# Fitting a minibinder to a bacterial helix-turn-helix regulator

A tyrosine, with its broad ring and hydrogen-bonding tip, stands out among the leucines, valines and arginines of this site on a bacterial helix-turn-helix transcriptional regulator. The structures and the effect of every mutation described here are computed predictions, not measurements.

Target sequence: MEMRAASDSVERLAALAHGARLALFRLLVQAGPEGLPAGEIGRQLGRPPNSVSFHLARLRHAGLITSERKGRSIVYAASYETIRGLVDYLTENCCGRSAEGCPPACRPEDSNDNRRS

Starting binder, 79 residues: SKRKKKARKKRRKFRKRMRKLKKLAKGSKKVVKIIEILMTIMDVLFQQAERGKENLKKAEYYAEKLAKKAKHAVKKALQ

Predicted starting complex, target first:
């Protein structure tokens, strides 16, 4: 049951552990939440459309990027929510392995979270 | 803005620390790749902190924990 969350995180790390895919993902991180269409991604990476499409599909399947239709274009962006979840997993969800595995700094006592806006 | 400058400063500090660890780990392709991935995913969180979409103190906490885990992995690779 809980193995599914770990399996998802391992899959996401595996997707990023490929030089071309990591470079593509980094480009989308640099572009920010506005993202980039596939044509611009190919232009900036110097890669043919089929190669870009292949890597975008792998990243999307792992949930690391999102896509949105804007007019005639599909725009891709790095998924902040997926990355936050991956970071939570890698930091052991702030609770650690010991009986004292939740250090005080891990607790959500920050007033920003309480504000929600 | 102060928030944007502070987030950028913290991101640069984290990246400097991680680059030093990457140099120490250059004999392990696995550990080097892990460090590169950690730097990339933390860029996302610091970017969101710049935009006010992530709490900067929380992003700093994540960066510190990940840097400590990377340091441990480097030490094991050097044994």
């Amino acid at each position: 049951m809980e193995m599914r969350a770990a399996s998802d995180s391992v899959e996401r790390l595996a997707a990023l552990a490929h030089g071309a895919r990591l470079a593509l993902f980094r480009l989308l991180v640099q572009a920010g939440p506005e993202g980039l269409p596939a044509g611009e991604i190919g232009r900036q990476l110097g890669r043919p459309p089929n190669s870009v499409s292949f890597h975008l599909a792998r990243l999307r399947h792992a949930g690391l990027i999102t896509s949105e239709r804007k007019g005639r274009s599909i725009v891709y962006a790095a998924s902040y929510e997926t990355i936050r979840g991956l970071v939570d997993y890698l930091t052991e969800n702030c609770c650690g392995r010991s009986a004292e595995g939740c250090p005080p700094a891990c607790r959500p006592e920050d007033s920003n979270d309480n504000r929600r806006s | 803005s102060k928030r944007k400058k502070k987030a950028r400063k913290k991101r640069r500090k984290f990246r400097k620390r991680m680059r030093k660890l990457k140099k120490l780990a250059k004999g392990s392709k696995k550990v080097v790749k892990i460090i590169e991935i950690l730097m990339t995913i933390m860029d996302v969180l610091f970017q969101q902190a710049e935009r006010g979409k992530e709490n900067l103190k929380k992003a700093e906490y994540y960066a510190e924990k990940l840097a400590k885990k990377a340091k441990h992995a480097v030490k094991k690779a050097l044994q």

The binder's second helix lies across target residues L16, L22, V29, I83, V87 and that tyrosine, Y80. A loop leads into its third helix, which meets the target around T91. Mutations are always in the binder, and each mutant is compared with the parent sequence, meaning the best design so far.

## Around the target's tyrosine

Q: Binder Q48 rests against target Y80, while binder K68 has no steady partner. What do Q48A and K68L do?

A: The predicted effect is positive, and this mutant becomes the parent sequence. A48 still touches target Y80, now joined by binder K53. Binder L45 gains target R84, while binder Y61 loses target C106. A smaller residue at 48 may let the loop settle against the ring, although K68L could also contribute.

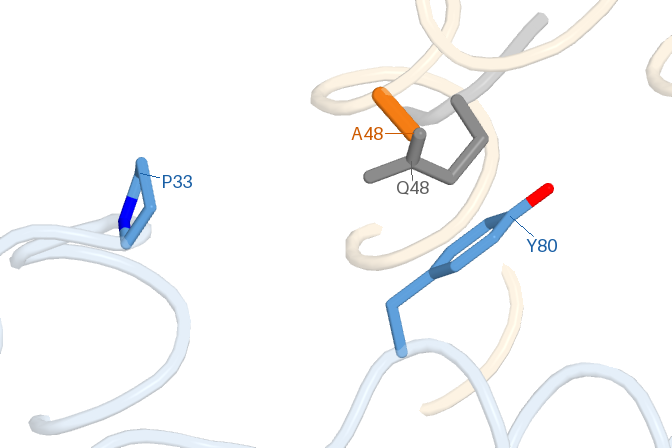
Q48A beside target P33 and Y80, with the old side chain gray, the new one orange and target residues blue. Here and below, any dashes link polar atoms that lie close in one sampled model; the description keeps to bonds found in a majority of the models.

## Where the second and third helices meet the target

Q: Binder L38 grazes target L90. Binder Y62 lies against target V87 and T91 and hydrogen-bonds to R84, D88 and N93. How does L38K with Y62K fare?

A: Computed binding goes down sharply, and the binder cannot be placed reliably. Lysine probably makes a poor substitute for a ring covering nonpolar surface, and both mutations add charge to an already very positive binder.

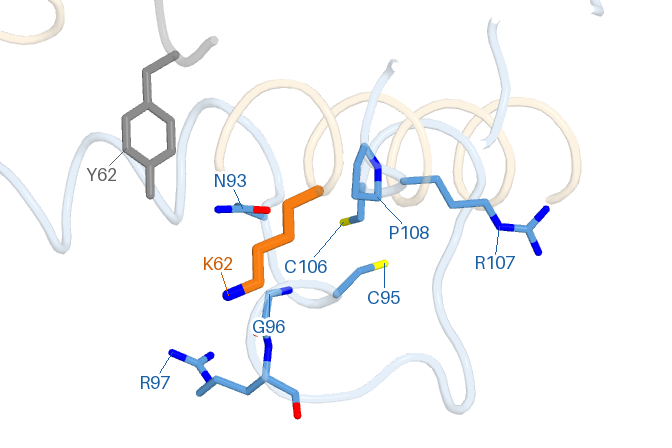
Y62K, overlaid on the parent's pose, near target N93, C106 and R107.

Q: Binder D43 only brushes target V29, and binder L66 sits against target T91. What follows from D43Q and L66Y?

A: This is a far poorer predicted binder, with no dependable bound arrangement. Tyrosine may be too bulky for the space at 66, but its effect cannot be separated from the loss of charge at 43.

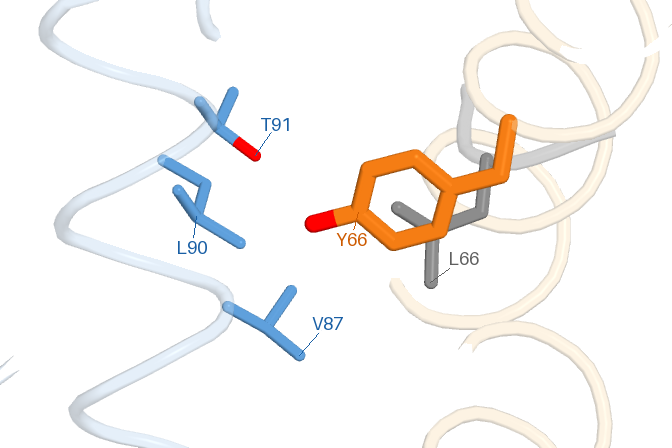
L66Y with target V87, L90 and T91.

Q: What about I37E with L66A, where I37 nestles among target L16, A17 and L22, and binder L66 meets target T91?

A: The pair is expected to reduce affinity greatly, and no trustworthy complex emerges. Burying glutamate in a greasy patch is likely costly because its charge must give up water. Alanine may also leave a gap at 66.

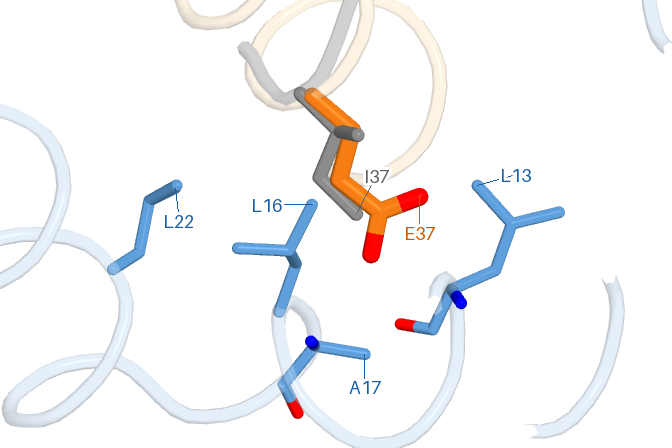
I37E, overlaid on the parent's pose, among target L13, L16, A17 and L22.

Q: Binder I41 contacts target I83 and V87, binder V44 contacts target V29, Y80 and I83, and binder Y61 skims target N93. What happens with I41E, V44I and Y61F?

A: The mutant is predicted to bind far more weakly, and its placement is uncertain. A charge at 41, facing two hydrocarbon side chains, is the likeliest cause, though the two milder mutations may share the blame.

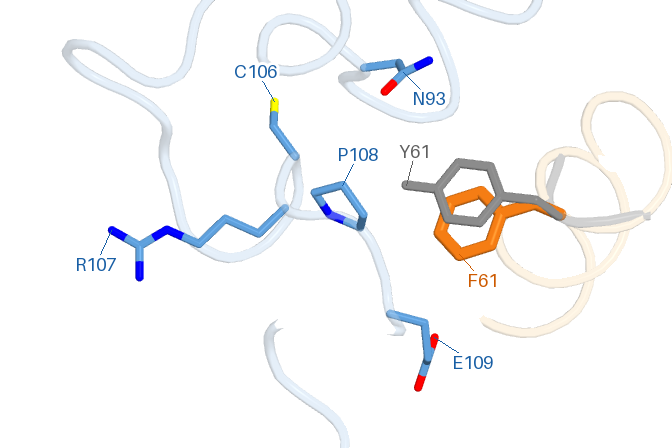
Y61F, overlaid on the parent's pose, near target N93, C106 and R107.

Q: Binder L45 spans target Y80, I83, R84 and V87. Binder A48 also meets that tyrosine, and binder Y62 hydrogen-bonds to target R84, D88 and N93. What comes of L45Q, A48V and Y62W?

A: The predicted effect is strongly negative. Q45 retains only target V87, and W62 keeps much of the packing but none of the hydrogen bonds. V48 stays on target Y80, but binder K53 and E54 no longer lie against it. Polarity at 45 and extra bulk at 48 and 62 plausibly loosen the fit.

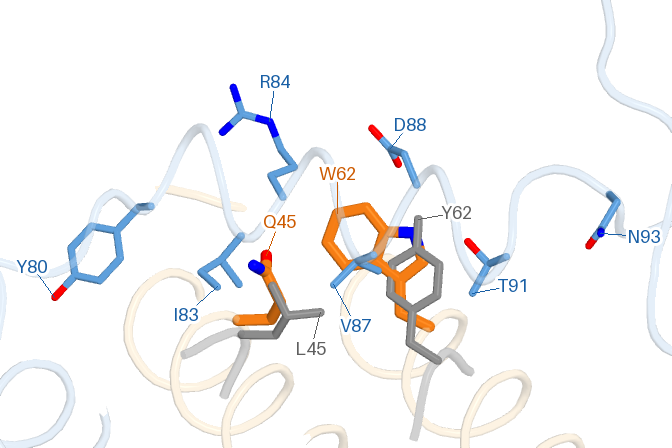
Y62W and L45Q with target Y80, R84, V87 and T91.

## The binder's loop and its flanking helices

Q: Binder E54 hydrogen-bonds to target Y80 and forms a salt bridge with R84. Binder L66 and K69 touch target T91 and L90, respectively. How do E54Y, L66I and K69H perform?

A: Computed binding falls steeply. Y54 leans on target R84, but I66 and H69 have no steady partners, and binder I41 loses target V87. A new salt bridge from binder D43 to target R26 apparently cannot offset the looser third helix.

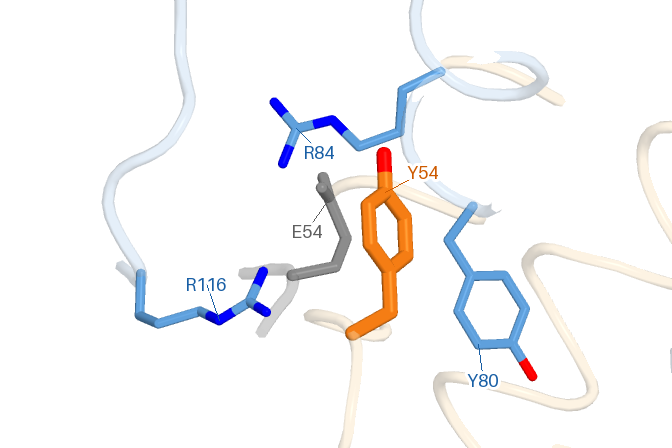
E54Y beside target Y80 and R84.

Q: Binder I41 meets target I83 and V87, while binder E54 and Y62 between them make polar bonds to target Y80, R84, D88 and N93. What do I41L, E54I and Y62F bring?

A: They are expected to enhance affinity, and all three enter the parent sequence. L41 adds target L86 to the old contacts. Binder I54 rests on target R84, and binder F62 covers target R84, V87 and T91. The lost polar bonds thus seem dispensable when nonpolar packing is good, though no single mutation can take the credit.

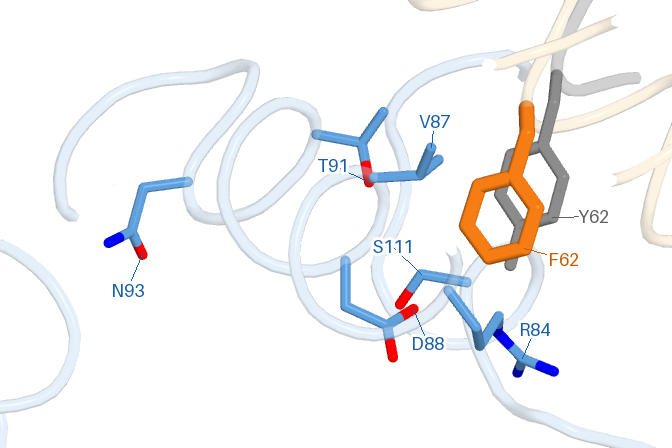
Y62F with target R84, V87, D88 and T91.

Q: Binder K33 lightly touches target A17 and G19, and binder I37 fits against target L16, A17 and L22. What is the result of K33E and I37M?

A: The mutant is a much poorer predicted binder. E33 finds no stable contact, while M37 keeps target L16 but trades A17 and L22 for L13. The patch may need isoleucine's branched shape, although the charge reversal could matter too.

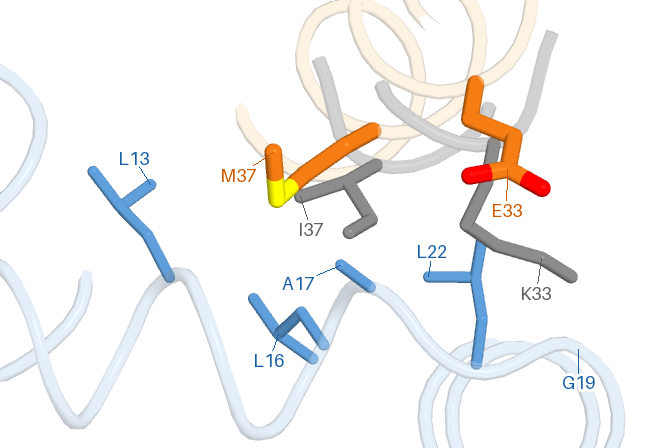
I37M and K33E near target L13, L16, A17 and L22.

Q: Binder I54 touches target R84, and binder Y61 grazes target R107. Binder K65 lies along target T91, A105 and C106, hydrogen-bonding to the T91 backbone. What do I54W, Y61H and K65A change?

A: Computed binding goes down by a wide margin. W54 adds target Y80 and H61 meets target A105, but A65 keeps only its packing against target T91. Binder K53 and F62 lose target Y80 and R84, respectively. Both the missing lysine and crowding by tryptophan are plausible causes.

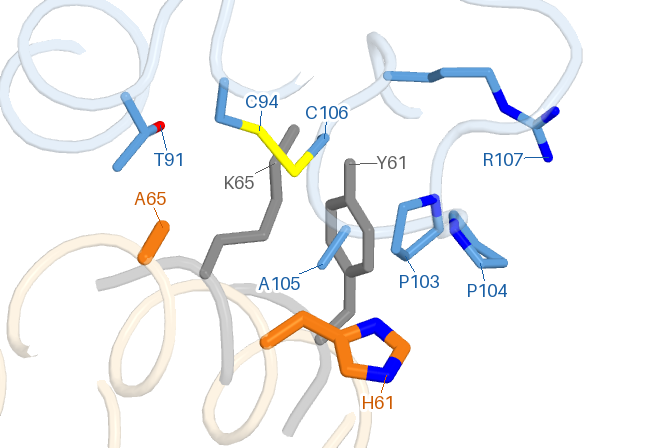
K65A and Y61H with target T91, A105, C106 and R107.

## The nonpolar face and its charged rim

Q: Binder K33 brushes target A17 and G19, binder V44 sits among target V29, Y80 and I83, and binder K58 lies near the like charge of target R84. How does the mutant with K33I, V44W and K58H compare?

A: It is predicted to bind much more weakly. Yet I33 meets target A17, H58 hydrogen-bonds to the target's A105 backbone, and W44 extends to target G32, P33 and A78. Binder T40 shifts from target L22 toward V29, suggesting that the large ring displaces the helix.

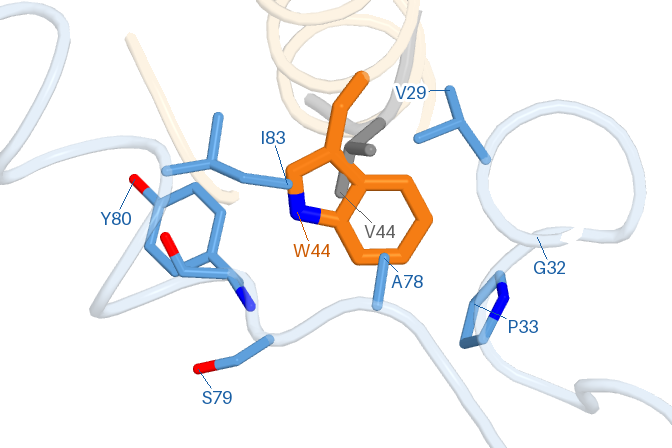
V44W among target V29, G32, P33, Y80 and I83.

Q: I37L and L45I only move a branch in each side chain. With I37 on target L16, A17 and L22, and binder L45 on target V87, what happens?

A: The predicted effect is large and negative. L37 holds only target L16, whereas I45 keeps target V87 and adds R84. The lost contacts again suggest that shape matters at 37, though isoleucine at 45 may also suit the helix less well.

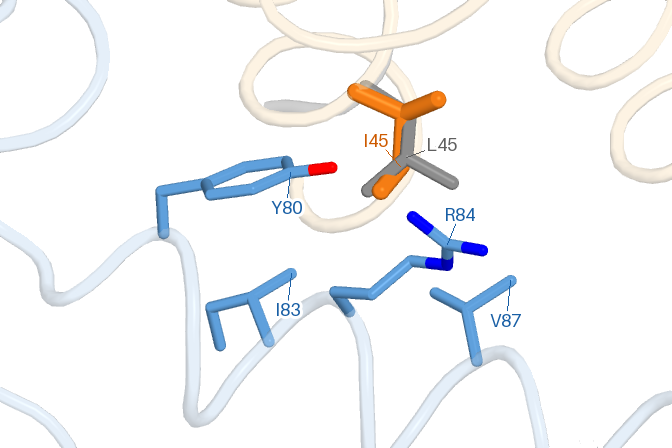
L45I with target Y80, I83, R84 and V87.

Q: Binder R15 and K58 sit near like charges, target R26 and R84. Binder K53 lies on target Y80 and pairs with E81. What is the effect of R15Y, K53F and K58E?

A: Together they are expected to reduce affinity severely. Y15 has no steady partner, F53 keeps target Y80 without the salt bridge, and E58 pairs with target R84. Losing the bridge at 53 may hurt, but the contacts do not explain so large a drop.

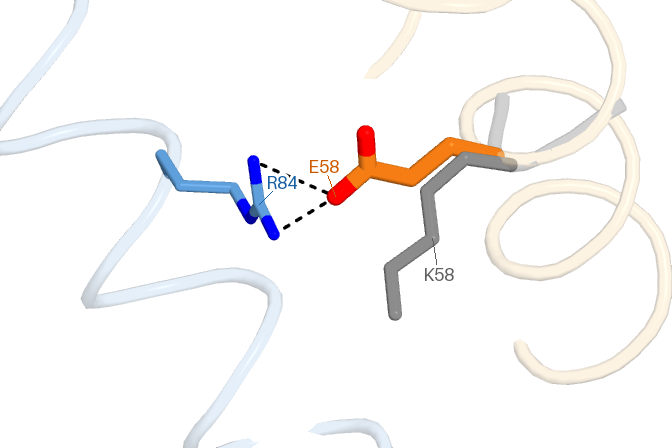
K58E beside target R84, with the parent overlaid on the mutant's pose.

Q: Binder L41 presses on target I83, L86 and V87, while binder Y61 hardly reaches target R107. Where do L41A and Y61N lead?

A: Computed binding is about the same, and the parent sequence is kept. A41 only skims target I83 and V87, as N61 does target A105 and D110. Set beside the I41E mutant, this suggests that position 41 tolerates lost bulk better than added charge.

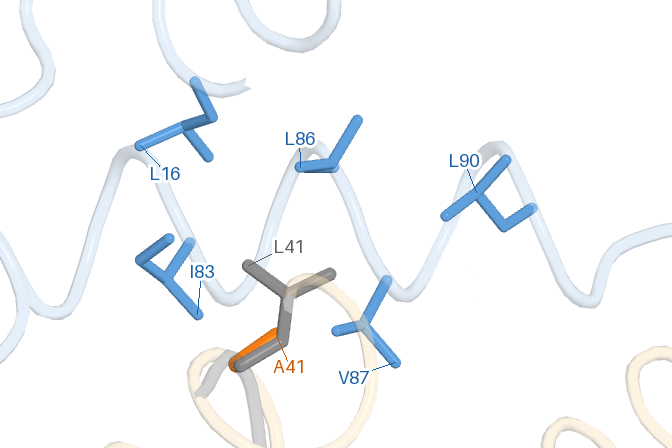
L41A facing target I83, L86 and V87.

Q: Binder N55 has no consistent target contact, and binder Y61 has just its glancing one with target R107. What about N55Y with Y61H?

A: The predicted effect is neutral, so neither is carried forward. Y55 remains unengaged, and H61 brushes target A105 and E109. Both positions seem peripheral, which points to I54W or K65A as the trouble in the earlier mutant containing Y61H.

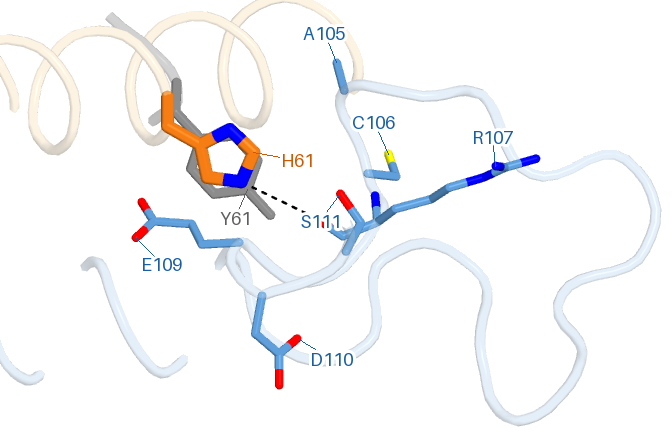
Y61H near target A105, R107 and E109.

Q: Binder T40 tucks against target L22, F25 and R26, hydrogen-bonding to the arginine. Binder K33 grazes target A17 and G19, and binder F62 covers target R84, V87 and T91. How do K33N, T40W and F62H fare?

A: They make a far poorer predicted binder, with no reliable position on the target. Tryptophan probably overfills threonine's niche, and the more polar histidine may cover the target's V87 less well.

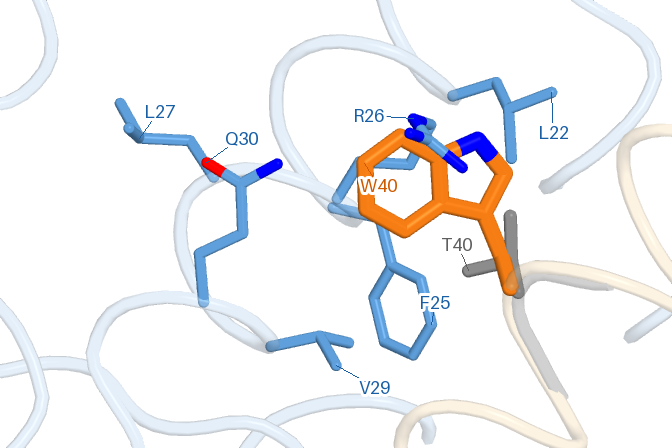
T40W, overlaid on the parent's pose, with target L22, F25, R26 and V29.

## Around the target's T91

Q: Binder K58 is near target R84, binder K65 hydrogen-bonds to the target's T91 backbone, and binder L68 skims target A105 and C106. What follows from K58Y, K65Y and L68M?

A: Computed binding drops heavily, and the complex is too uncertain to read contacts from. Two rigid rings may fit poorly where flexible lysines lie, possibly at the cost of the backbone hydrogen bond.

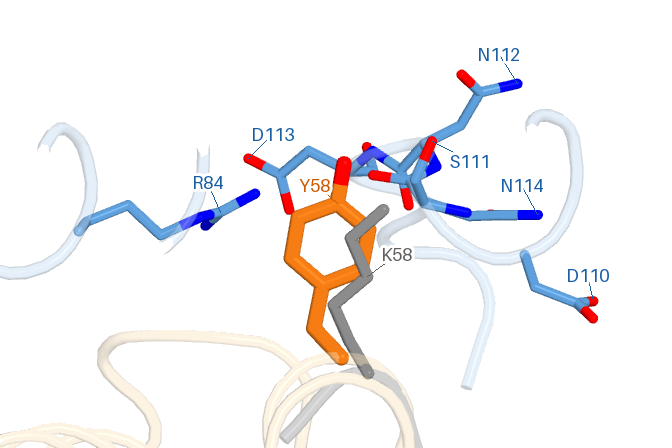
K58Y, overlaid on the parent's pose, near target R84, D110 and S111.

Q: What do L45V and K65M do, given that L45 rests on target V87 and binder K65 runs along target T91, A105 and C106?

A: The mutant is predicted to bind more weakly. V45 scarcely reaches target V87, while M65 touches target T91, C94 and C106 without a hydrogen bond. Methionine roughly matches lysine's shape but lacks its amine, so that loss or the shorter reach at 45 could be responsible.

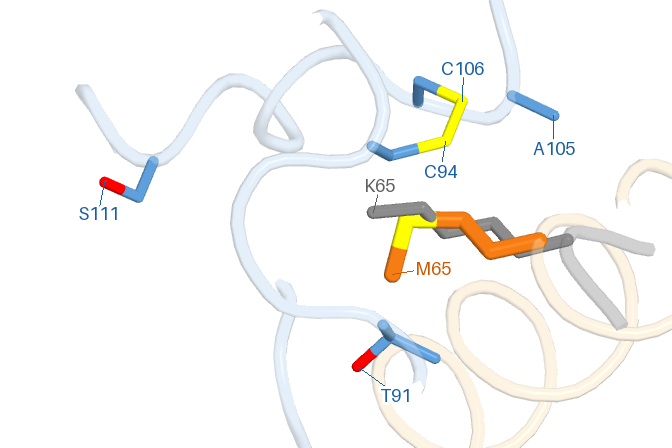
K65M with target T91, C94, A105 and C106.

Q: Binder Q47 and K65 hydrogen-bond to the target backbone at V29 and T91, respectively. What comes of Q47D and K65I?

A: The predicted effect is negative. D47 merely brushes target V29, and I65 lies against target T91 and C94. Both hydrogen bonds disappear, probably because neither new side chain can donate one. That may outweigh a new contact between binder I54 and target Y80.

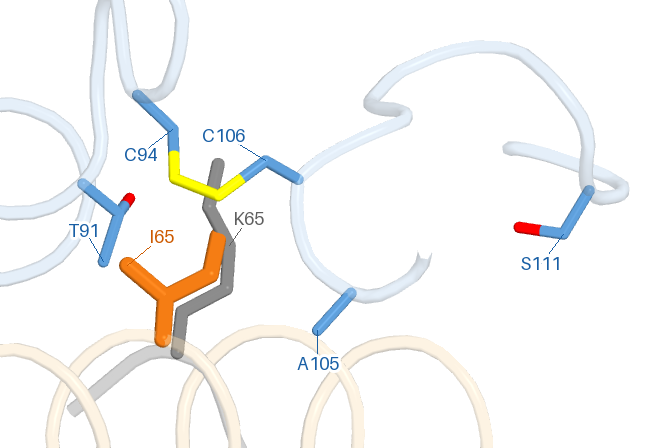
K65I with target T91, C94, A105 and C106.

## The whole interface

The best predicted binder carries I41L, Q48A, E54I, Y62F and K68L. It is expected to bind more tightly than the starting design, and its interface is modelled with confidence.

Final sequence: SKRKKKARKKRRKFRKRMRKLKKLAKGSKKVVKIIEILMTLMDVLFQAAERGKINLKKAEYFAEKLALKAKHAVKKALQ

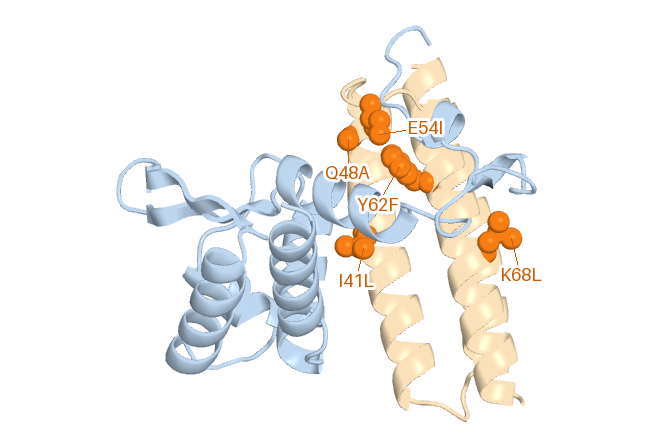
The final complex, with the target pale blue, the binder pale orange and side chains that differ from the start as orange spheres.

Because every mutant combines mutations, the preferences of single positions are inferences. Along the binder's second helix, the predictions favor a closely fitted, mostly nonpolar face: isoleucine at 37 for target L16, A17 and L22, a small threonine at 40, valine at 44, leucine at 45 and alanine at 48 beside target Y80. Leucine suits position 41, although alanine appears tolerable.

In the binder's loop and third helix, they favor isoleucine at 54 against target R84, phenylalanine at 62 over target V87, and leucine at 66 against target T91. They also favor keeping binder Q47, K65 and K69 as hydrogen-bond donors to the target backbone, and binder K53 as the partner of target E81. Binder positions 55 and 61 look permissive.

The predictions argue against charge at binder positions 37, 41 and 62, and against large rings at 40, 44, 54 and 66. Extra contacts or better-matched charges do not by themselves raise computed binding, and even swaps between leucine and isoleucine deserve care on this surface.